# Mutating a minibinder against an amidase

The target is N-acetylmuramoyl-L-alanine amidase, or possibly one domain of it: MPPLNLVLAPLPYEARLQARDPATIDLIVIHCTELPDLATAREYGERVLYPQSGTGNSGHYYIDRDGSVSRYVAPERIAHHTRGYNERSIGIELVNTGRYPNWLDSRHQAMDEAYTPAQIEALQALLAALRAQLPSLRLIAGHEDLDTTQVEASDDPTRQVRRKLDPGPRFPWPQVLDACGLQRLP

The starting binder has 65 residues: MRRSLSRLLRFFPRDPADRAALLFFYAATEGDLLAALEELRRFYEERGNDRKAQKALEAMRSLED

Computed backbone of the complex, before any changes:
């Protein structure tokens, strides 16, 4: 397994995120950014959406198409990435267009972009590192497995689409699960 | 049916990148269109685009009535 090259790039509000005991972390949540590139994902991740806390939405780790890995939020902080699961989990975001720019258009839900081999190799290295660092880690899920919420489609108010579909059908679960040592939820 | 994402998108924003930004904020605010428009207004303001920020504000006002 090639060594993990990790870039520390903390979000401006990282210190305002709620702290947690790392021993409570038992879950990895896999996301895709559903955005065109890492720079765009950074811009949205930096944005303060919750004025009272001074924080926004992001994962902990971001994996670009070339396999480079950045950490935006340390595991000791609770990142806001998956409703109902933030306190117990690490969010890993793979850069991938997903449904961008038509996230909620009922005619554009296919999520056709493949994940690069470099991204999957980097993900496997990151999971191994996180398992070594976080001894309570046991479980892995896709964001889409944990959030089944539907919302009005952007093109037709009489239709519903999934609010979250990441990492989507192109994510290679068999390859990732084979060696990761984590059990997939559900 | 006074407040509808699909009805708004027929008129504003017209630039595809701006529509993408609105849709991102709409998902981030869990389908709260007024909150999403406020985030879009701030997005334009931070980039110095006062004209588009004013249009976002006008869209918010039209949805409140």
């Amino acid at each position: 397994m090639p060594p993990l090259n990790l870039v520390l790039a903390p979000l401006p509000y990282e210190a305002r995120l709620q702290a947690r005991d790392p021993a409570t972390i038992d879950l990895i949540v896999i996301h895709c950014t559903e955005l065109p590139d890492l720079a765009t994902a950074r811009e949205y991740g930096e944005r303060v959406l919750y004025p009272q806390s001074g924080t926004g939405n992001s994962g902990h780790y971001y994996i670009d198409r070339d396999g480079s890995v950045s950490r935006y939020v340390a595991p000791e902080r609770i990142a806001h990435h998956t409703r109902g699961y933030n306190e117990r989990s690490i969010g890993i975001e793979l850069v991938n267009t997903g449904r961008y720019p038509n996230w909620l258009d009922s005619r554009h839900q296919a999520m056709d972009e493949a994940y690069t081999p470099a991204q999957i190799e980097a993900l496997q290295a990151l999971l191994a590192a996180l398992r070594a660092q976080l001894p309570s880690l046991r479980l892995i899920a896709g964001h889409e497995d944990l959030d089944t919420t539907q919302v009005e489609a952007s093109d037709d108010p009489t239709r519903q689409v999934r609010r979250k579909l990441d990492p989507g059908p192109r994510f290679p679960w068999p390859q990732v699960l084979d060696a990761c040592g984590l059990q997939r939820l559900p | 049916m006074r407040r509808s994402l699909s009805r708004l998108l027929r008129f504003f924003p017209r630039d595809p990148a701006d529509r993408a930004a609105l849709l991102f904020f709409y998902a981030a605010t869990e389908g709260d269109l007024l909150a999403a428009l406020e985030e879009l207004r701030r997005f334009y303001e931070e980039r110095g685009n006062d004209r588009k920020a004013q249009k976002a504000l006008e869209a918010m006002r039209s949805l409140e009535d």

The target site is mostly loops, with helical Tyr44 and the strand residues Val151 and Glu152. It mixes nonpolar side chains (Leu35, Leu49, Trp103, Leu104) with charged ones (Arg47, Arg83, Asp147, Arg163).

All structures and outcomes here are computed, and none comes from an assay. Mutations are always in the binder, and each mutant is compared with its parent, the best design so far.

## Mutant 1

With lysine in place of Ser4 and proline in place of Leu9, does the binder attach better?

Prediction: No, less well. Neither the starting design nor the mutant has a reliable placement on the target, so contacts cannot explain this. Proline lacks a backbone NH and may disrupt helix 1, though the loop mutation at position 4 could also contribute.

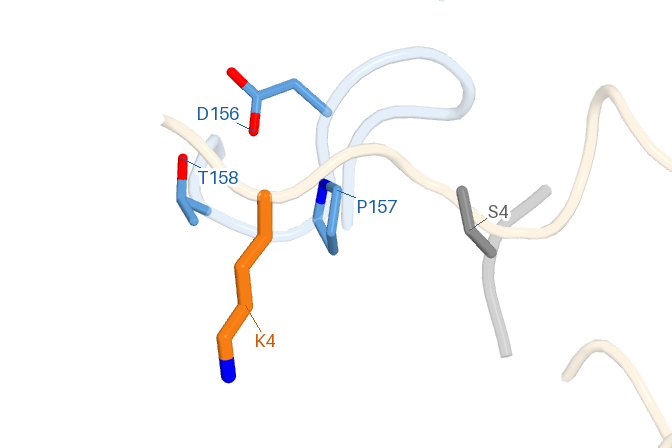
Lysine in place of Ser4 near target Asp156, Pro157 and Thr158, with the parent laid onto the mutant's pose (old side chain gray, new orange, target residues blue). Throughout, dashed lines are the polar contacts of just the one model drawn; the text follows the consensus of the predictions, so the two can differ.

## Mutant 2

Is methionine in place of Ala20, with glutamate in place of Leu23, beneficial, detrimental or neutral?

Prediction: Detrimental. Helix 2 gains bulk at one position and negative charge a turn away. The pose remains uncertain, leaving the cause unknown.

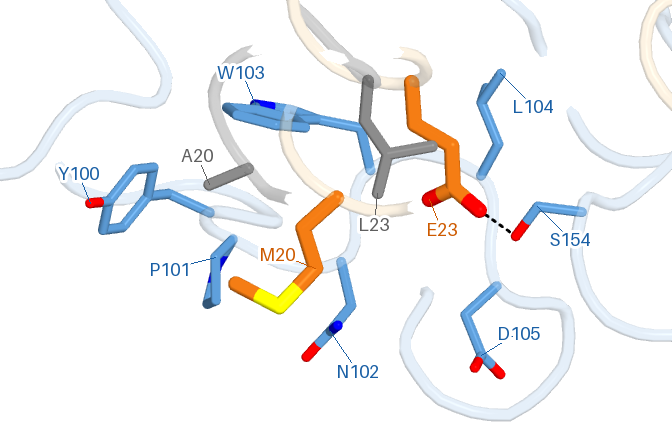
Methionine in place of Ala20 and glutamate in place of Leu23, with target Tyr100, Trp103 and Leu104.

## Mutant 3

Does a mutant with aspartate in place of Ser6 and leucine in place of Ala28 keep, gain or lose binding?

Prediction: Likely to lose binding. Aspartate adds charge to helix 1, and leucine needs more room in helix 2. Without a dependable pose, neither can be blamed.

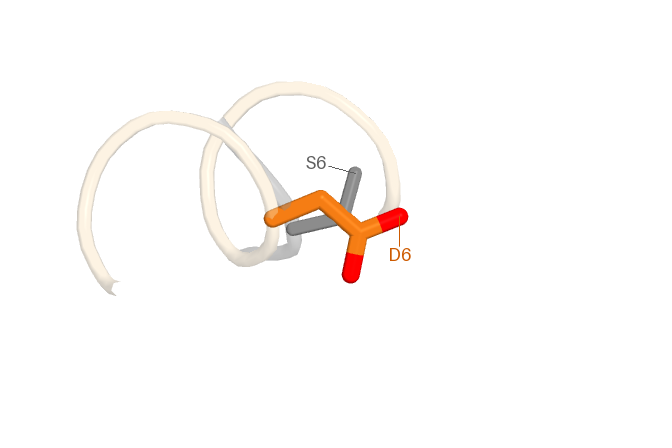
Aspartate in place of Ser6, with the parent laid onto the mutant's pose and no target residue close enough to draw.

## Mutant 4

Do glutamine in place of Pro16 and serine in place of Ala59 improve attachment?

Prediction: No, it is about as before. These polar substitutions in helices 2 and 4 leave the binder without a well-defined position on the target.

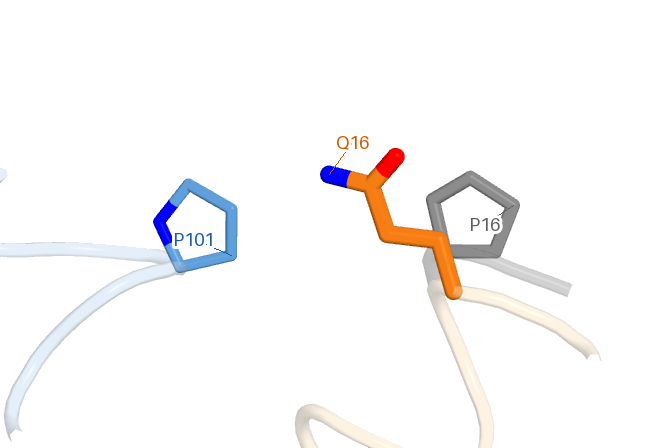
Glutamine in place of Pro16, with target Pro101.

## Mutant 5

Which label fits leucine in place of Phe25 with tryptophan in place of Glu46: beneficial, detrimental or neutral?

Prediction: Neutral. Helix 2 loses an aromatic ring, while helix 3 trades a charge for one. With no settled interface, this says little about what either position needs.

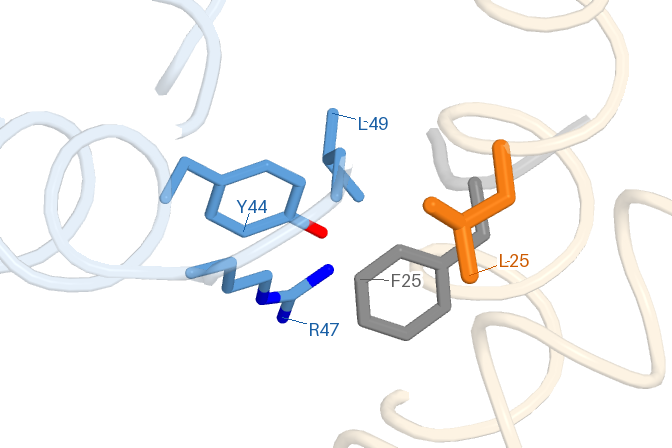
Leucine in place of Phe25, with target Tyr44, Arg47 and Leu49.

## Mutant 6

Is binding kept, gained or lost with serine in place of Ala28, isoleucine in place of Glu30 and asparagine in place of Glu39?

Prediction: Likely lost. Two negative charges go, from a loop and from helix 3, and helix 2 gains a hydroxyl. There are no trustworthy contacts to account for the decline.

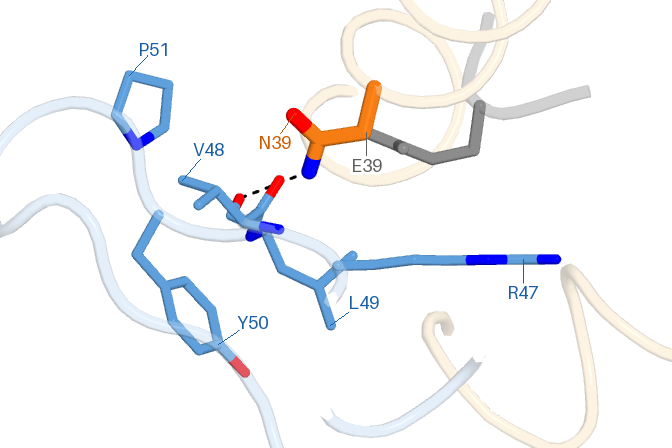
Asparagine in place of Glu39, with target Arg47, Val48, Leu49 and Tyr50.

## Mutant 7

With aspartate in place of Glu46 and leucine in place of the binder's Arg47, is attachment better?

Prediction: No, much the same. Shortening an acid and removing the neighboring positive charge in helix 3 leaves the pose unresolved.

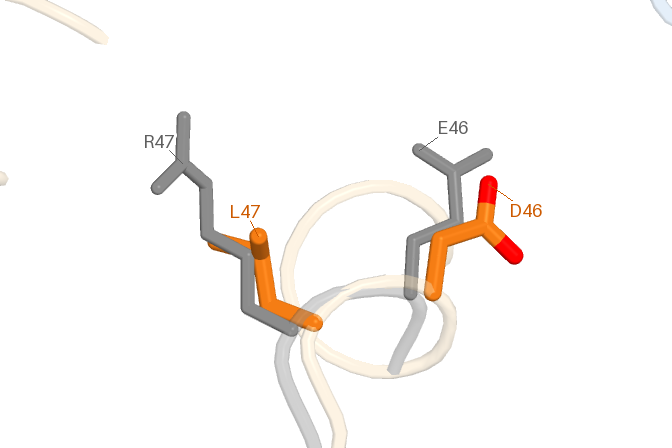
Aspartate in place of Glu46 and leucine in place of Arg47, with the parent laid onto the mutant's pose and no target residue close enough to draw.

## Mutant 8

Is tyrosine in place of Phe24, with arginine in place of Glu30, beneficial, detrimental or neutral?

Prediction: Beneficial. A credible pose appears. Tyr24, on helix 2, lies against target Leu35, Tyr44 and Trp103, a hydrophobic patch suited to a ring. Phenylalanine has a ring too, so this does not explain a preference for tyrosine.

In the following loop, Arg30 rests against target Arg83 and Arg163. Arginines can stack their flat ends, which may offset some charge repulsion. The mutations cannot be credited separately, and both pass into the new parent.

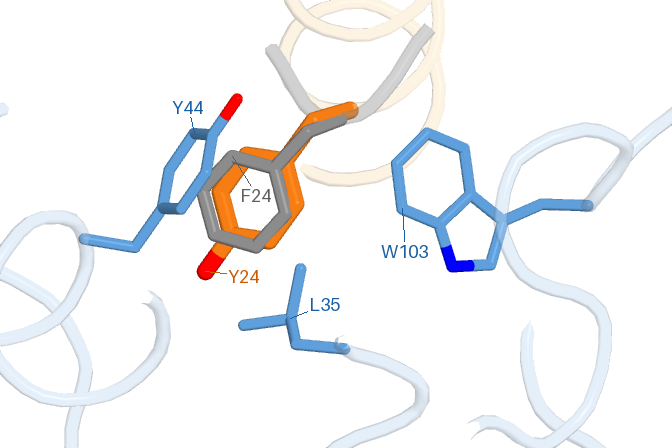
Tyrosine in place of Phe24, with target Leu35, Tyr44 and Trp103.

## Mutant 9

Do tyrosine in place of Leu5 and asparagine in place of the binder's Arg47 keep, gain or lose binding?

Prediction: Likely to lose a great deal. In the parent, Leu5 of helix 1 touches target Ser154 and makes a backbone hydrogen bond to target Glu152. Binder Arg47 forms a salt bridge with target Glu43, although it also sits near the target's own Arg47.

The mutant has no reliable pose. A ring may fit poorly at position 5, or the missing charge pair may matter. The parent stays.

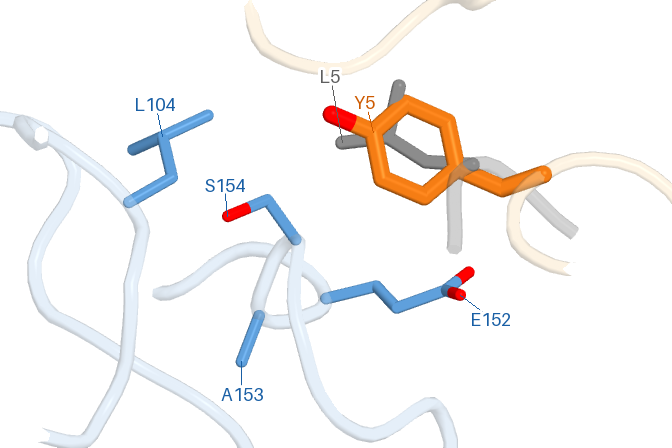
Tyrosine in place of Leu5, with the mutant laid onto the parent's pose beside target Leu104, Glu152 and Ser154.

## Mutant 10

Does the binder attach better with histidine in place of Ser4 and phenylalanine in place of Thr29?

Prediction: Yes, it attaches better. Ser4 hydrogen-bonds to target Glu152, whereas His4 lies against that residue and target Pro157. Thr29 has no persistent target contact, but Phe29 reaches target Leu49, which binder Phe25 now touches too.

Covering more nonpolar surface plausibly outweighs the lost hydrogen bond, though each mutation's share is unknown. Both are carried forward.

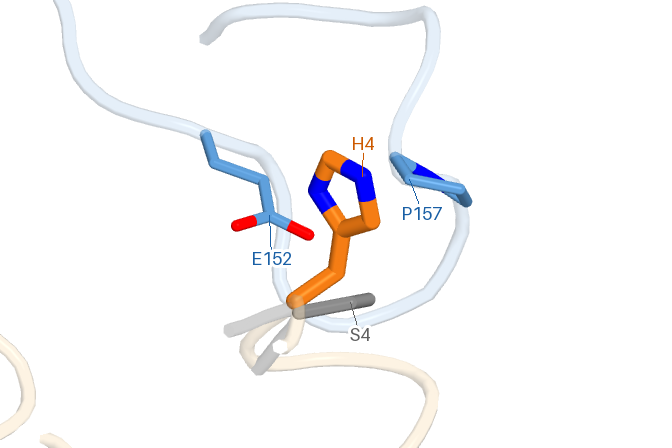
Histidine in place of Ser4, with target Glu152 and Pro157.

## Mutant 11

Are glutamate in place of Arg7, glutamine in place of Leu23 and methionine in place of Ala27 together beneficial, detrimental or neutral?

Prediction: Strongly beneficial. Met27 keeps alanine's backbone hydrogen bond to target Arg163 and adds packing against target Trp103, Leu104 and Arg163. Its flexible, nonpolar chain seems suited to a surface that alanine is too short to cover. Gln23 retains leucine's contact with target Trp103 and also reaches Leu104. Position 7 has no lasting target contact before or after.

Elsewhere, His4 gains a hydrogen bond to target Glu152, Ser6 meets target Ser154, and Phe25 meets target Tyr44. Fuller packing may explain the gain, but no mutation is isolated. All three enter the new parent.

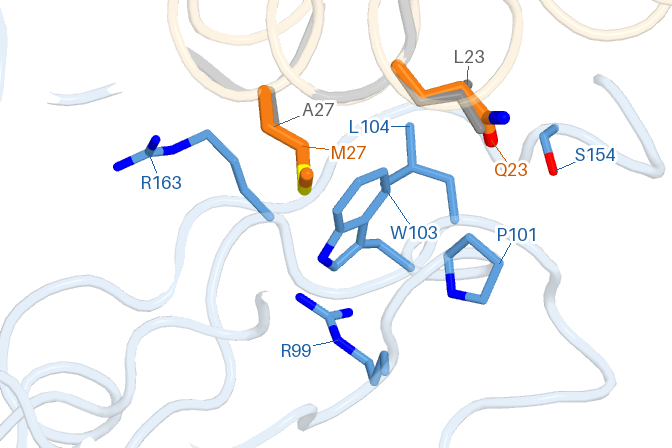
Glutamine in place of Leu23 and methionine in place of Ala27, with target Trp103, Leu104 and Arg163.

## Mutant 12

With tyrosine in place of Phe11 and valine in place of Ala20, is binding kept, gained or lost?

Prediction: Likely kept. Neither ring at position 11 engages the target steadily, and valine touches target Trp103 just as alanine does. The extra bulk finds no new partner, and the parent is retained.

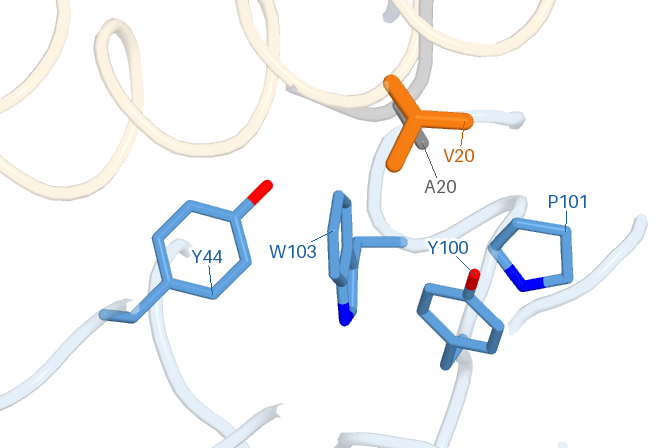
Valine in place of Ala20, with target Tyr44, Tyr100, Pro101 and Trp103.

## Mutant 13

Do phenylalanine in place of Leu9, glutamine in place of Pro16 and proline in place of Ala35 improve attachment?

Prediction: No, the binder attaches less well. Phe9 presses on target Ser154, which leucine only grazes, and Gln16 newly brushes target Pro101 and Asn102. Position 35 stays clear of the target, but proline may strain helix 3.

The binder's N-terminal contacts also rearrange. His4 and Leu5 lose their hydrogen bonds to target Glu152, and Ser6 leaves target Ser154. Instead, Arg2 forms a salt bridge with target Glu152, while His4 bonds to the backbone of target Ala153 and touches Ser154. This may be a poor exchange, and the parent stays.

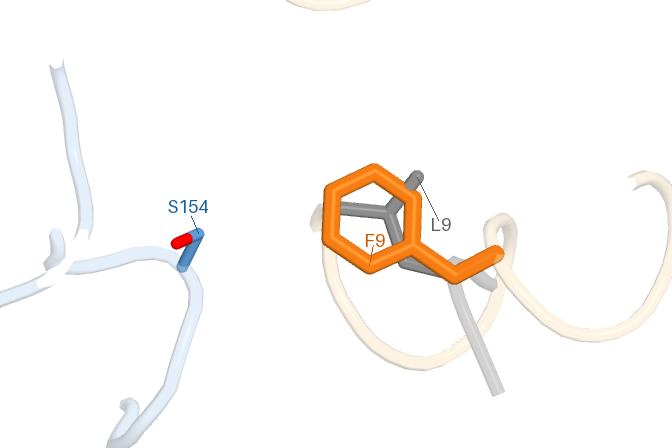
Phenylalanine in place of Leu9, with target Ser154.

## Mutant 14

Is phenylalanine in place of Leu5, with glutamine in place of Met27, beneficial, detrimental or neutral?

Prediction: Severely detrimental. The pose becomes uncertain. Glutamine is about as long as methionine, but its polar amide may suit target Trp103 and Leu104 less well. Position 5 again receives a ring beside target Glu152 and Ser154, so either mutation could be responsible. Neither is kept.

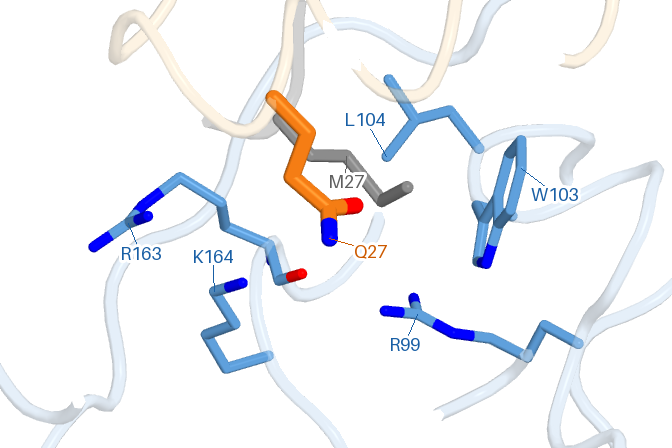
Glutamine in place of Met27, with target Trp103, Leu104 and Arg163.

## Mutant 15

Does the binder keep, gain or lose binding with asparagine in place of Leu9, methionine in place of Phe25 and arginine in place of Glu46?

Prediction: Likely to lose heavily. In the parent, Phe25 lies against target Tyr44 and Arg47, Glu46 forms a salt bridge with that same arginine, and Leu9 hardly contacts target Ser154. No dependable pose survives.

Losing the ring and reversing the charge are both plausible causes, as is asparagine's low helix propensity. Mutants 5 and 7 tolerate changes at position 25 or 46, but their parent has no defined interface to lose. The mutant is dropped.

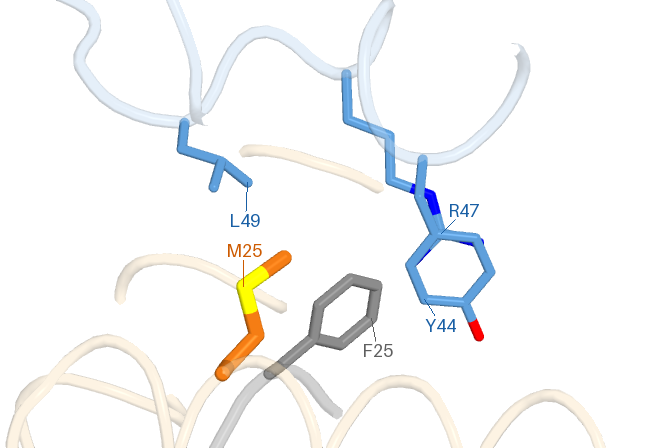
Methionine in place of Phe25, with target Tyr44, Arg47 and Leu49.

## Mutant 16

With phenylalanine in place of Leu5 and valine in place of Ala20, does the binder attach better?

Prediction: No, far less well. The pose is no longer reliable, and the mutant is discarded. Valine beside target Trp103 is tolerated in mutant 12, so suspicion falls on Phe5. All three mutants with a ring here fare much worse. Perhaps the ring displaces the backbone that hydrogen-bonds to target Glu152.

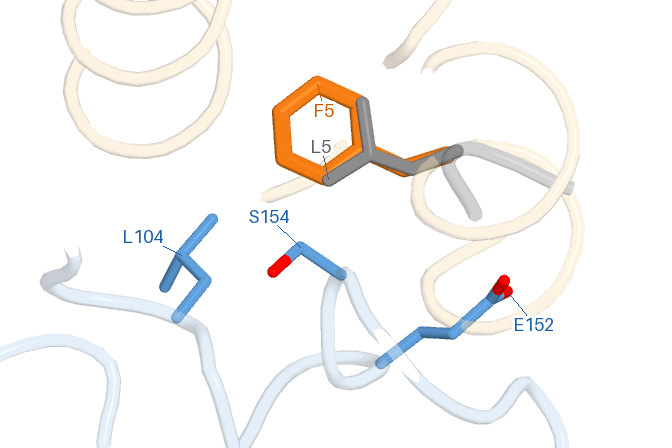
Phenylalanine in place of Leu5, with the mutant laid onto the parent's pose beside target Leu104, Glu152 and Ser154.

## Mutant 17

Are valine in place of Ala21, tyrosine in place of Phe29 and asparagine in place of Glu46 together beneficial, detrimental or neutral?

Prediction: Strongly detrimental. The mutant has no convincing placement and is not kept. Ala21 only skims target Tyr44, and branched valine might crowd helix 2. Tyrosine adds a hydroxyl to the ring that meets nonpolar target Leu49. Asparagine cannot reproduce Glu46's salt bridge with target Arg47. These effects cannot be separated.

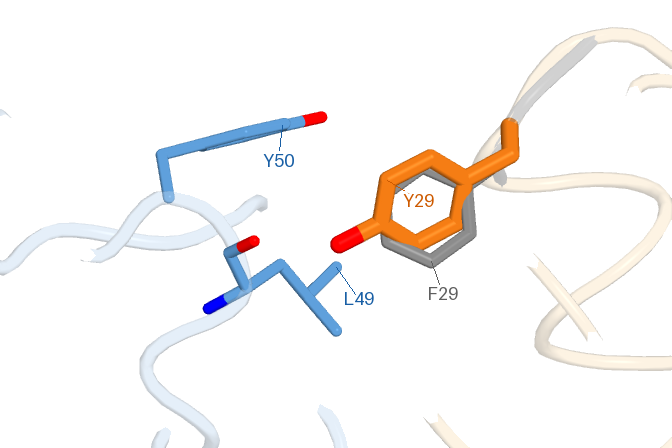
Tyrosine in place of Phe29, with the mutant laid onto the parent's pose beside target Leu49 and Tyr50.

## What the target wants

The best design is mutant 11, which includes the mutations of mutants 8 and 10: MRRHLSELLRFFPRDPADRAALQYFYMAFRGDLLAALEELRRFYEERGNDRKAQKALEAMRSLED

It has a confidently modelled interface and is predicted to bind far better than the starting design.

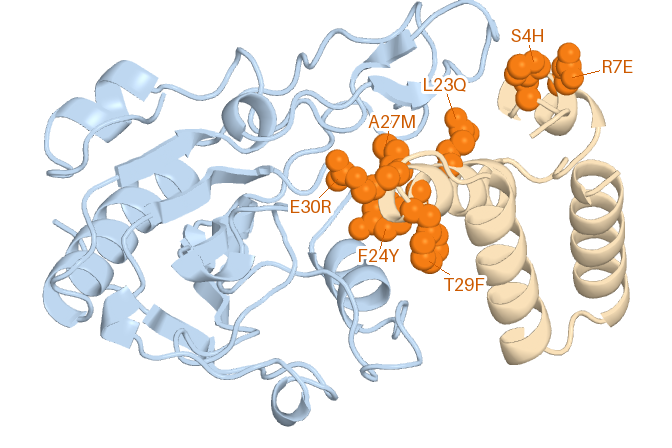
The final complex, with the target pale blue, the binder pale orange and side chains that differ from the start as orange spheres.

The predictions favor broad packing along binder helix 2. Small Ala20, Gln23, aromatic Tyr24 and long, nonpolar Met27 surround target Trp103. The rings of Phe25, Tyr26 and Phe29 cover target Tyr44, Leu104 and Leu49, respectively.

Polar contacts flank this core. His4 and the Leu5 backbone hydrogen-bond to target Glu152. Arg30 forms a salt bridge with target Asp147 and a hydrogen bond with Thr149, perhaps compensating for the target arginines nearby. On helix 3, Glu39 and Glu46 pair with target Arg47, Phe43 rests against it, and Arg42 bonds to the backbone of target Val48.

The clearest predicted warning is against an aromatic ring at binder position 5. Since mutations come in groups, the other warnings are tentative: avoid a polar side chain at 27, losing phenylalanine at 25 or 29, removing the acid at 46, and adding proline within a helix.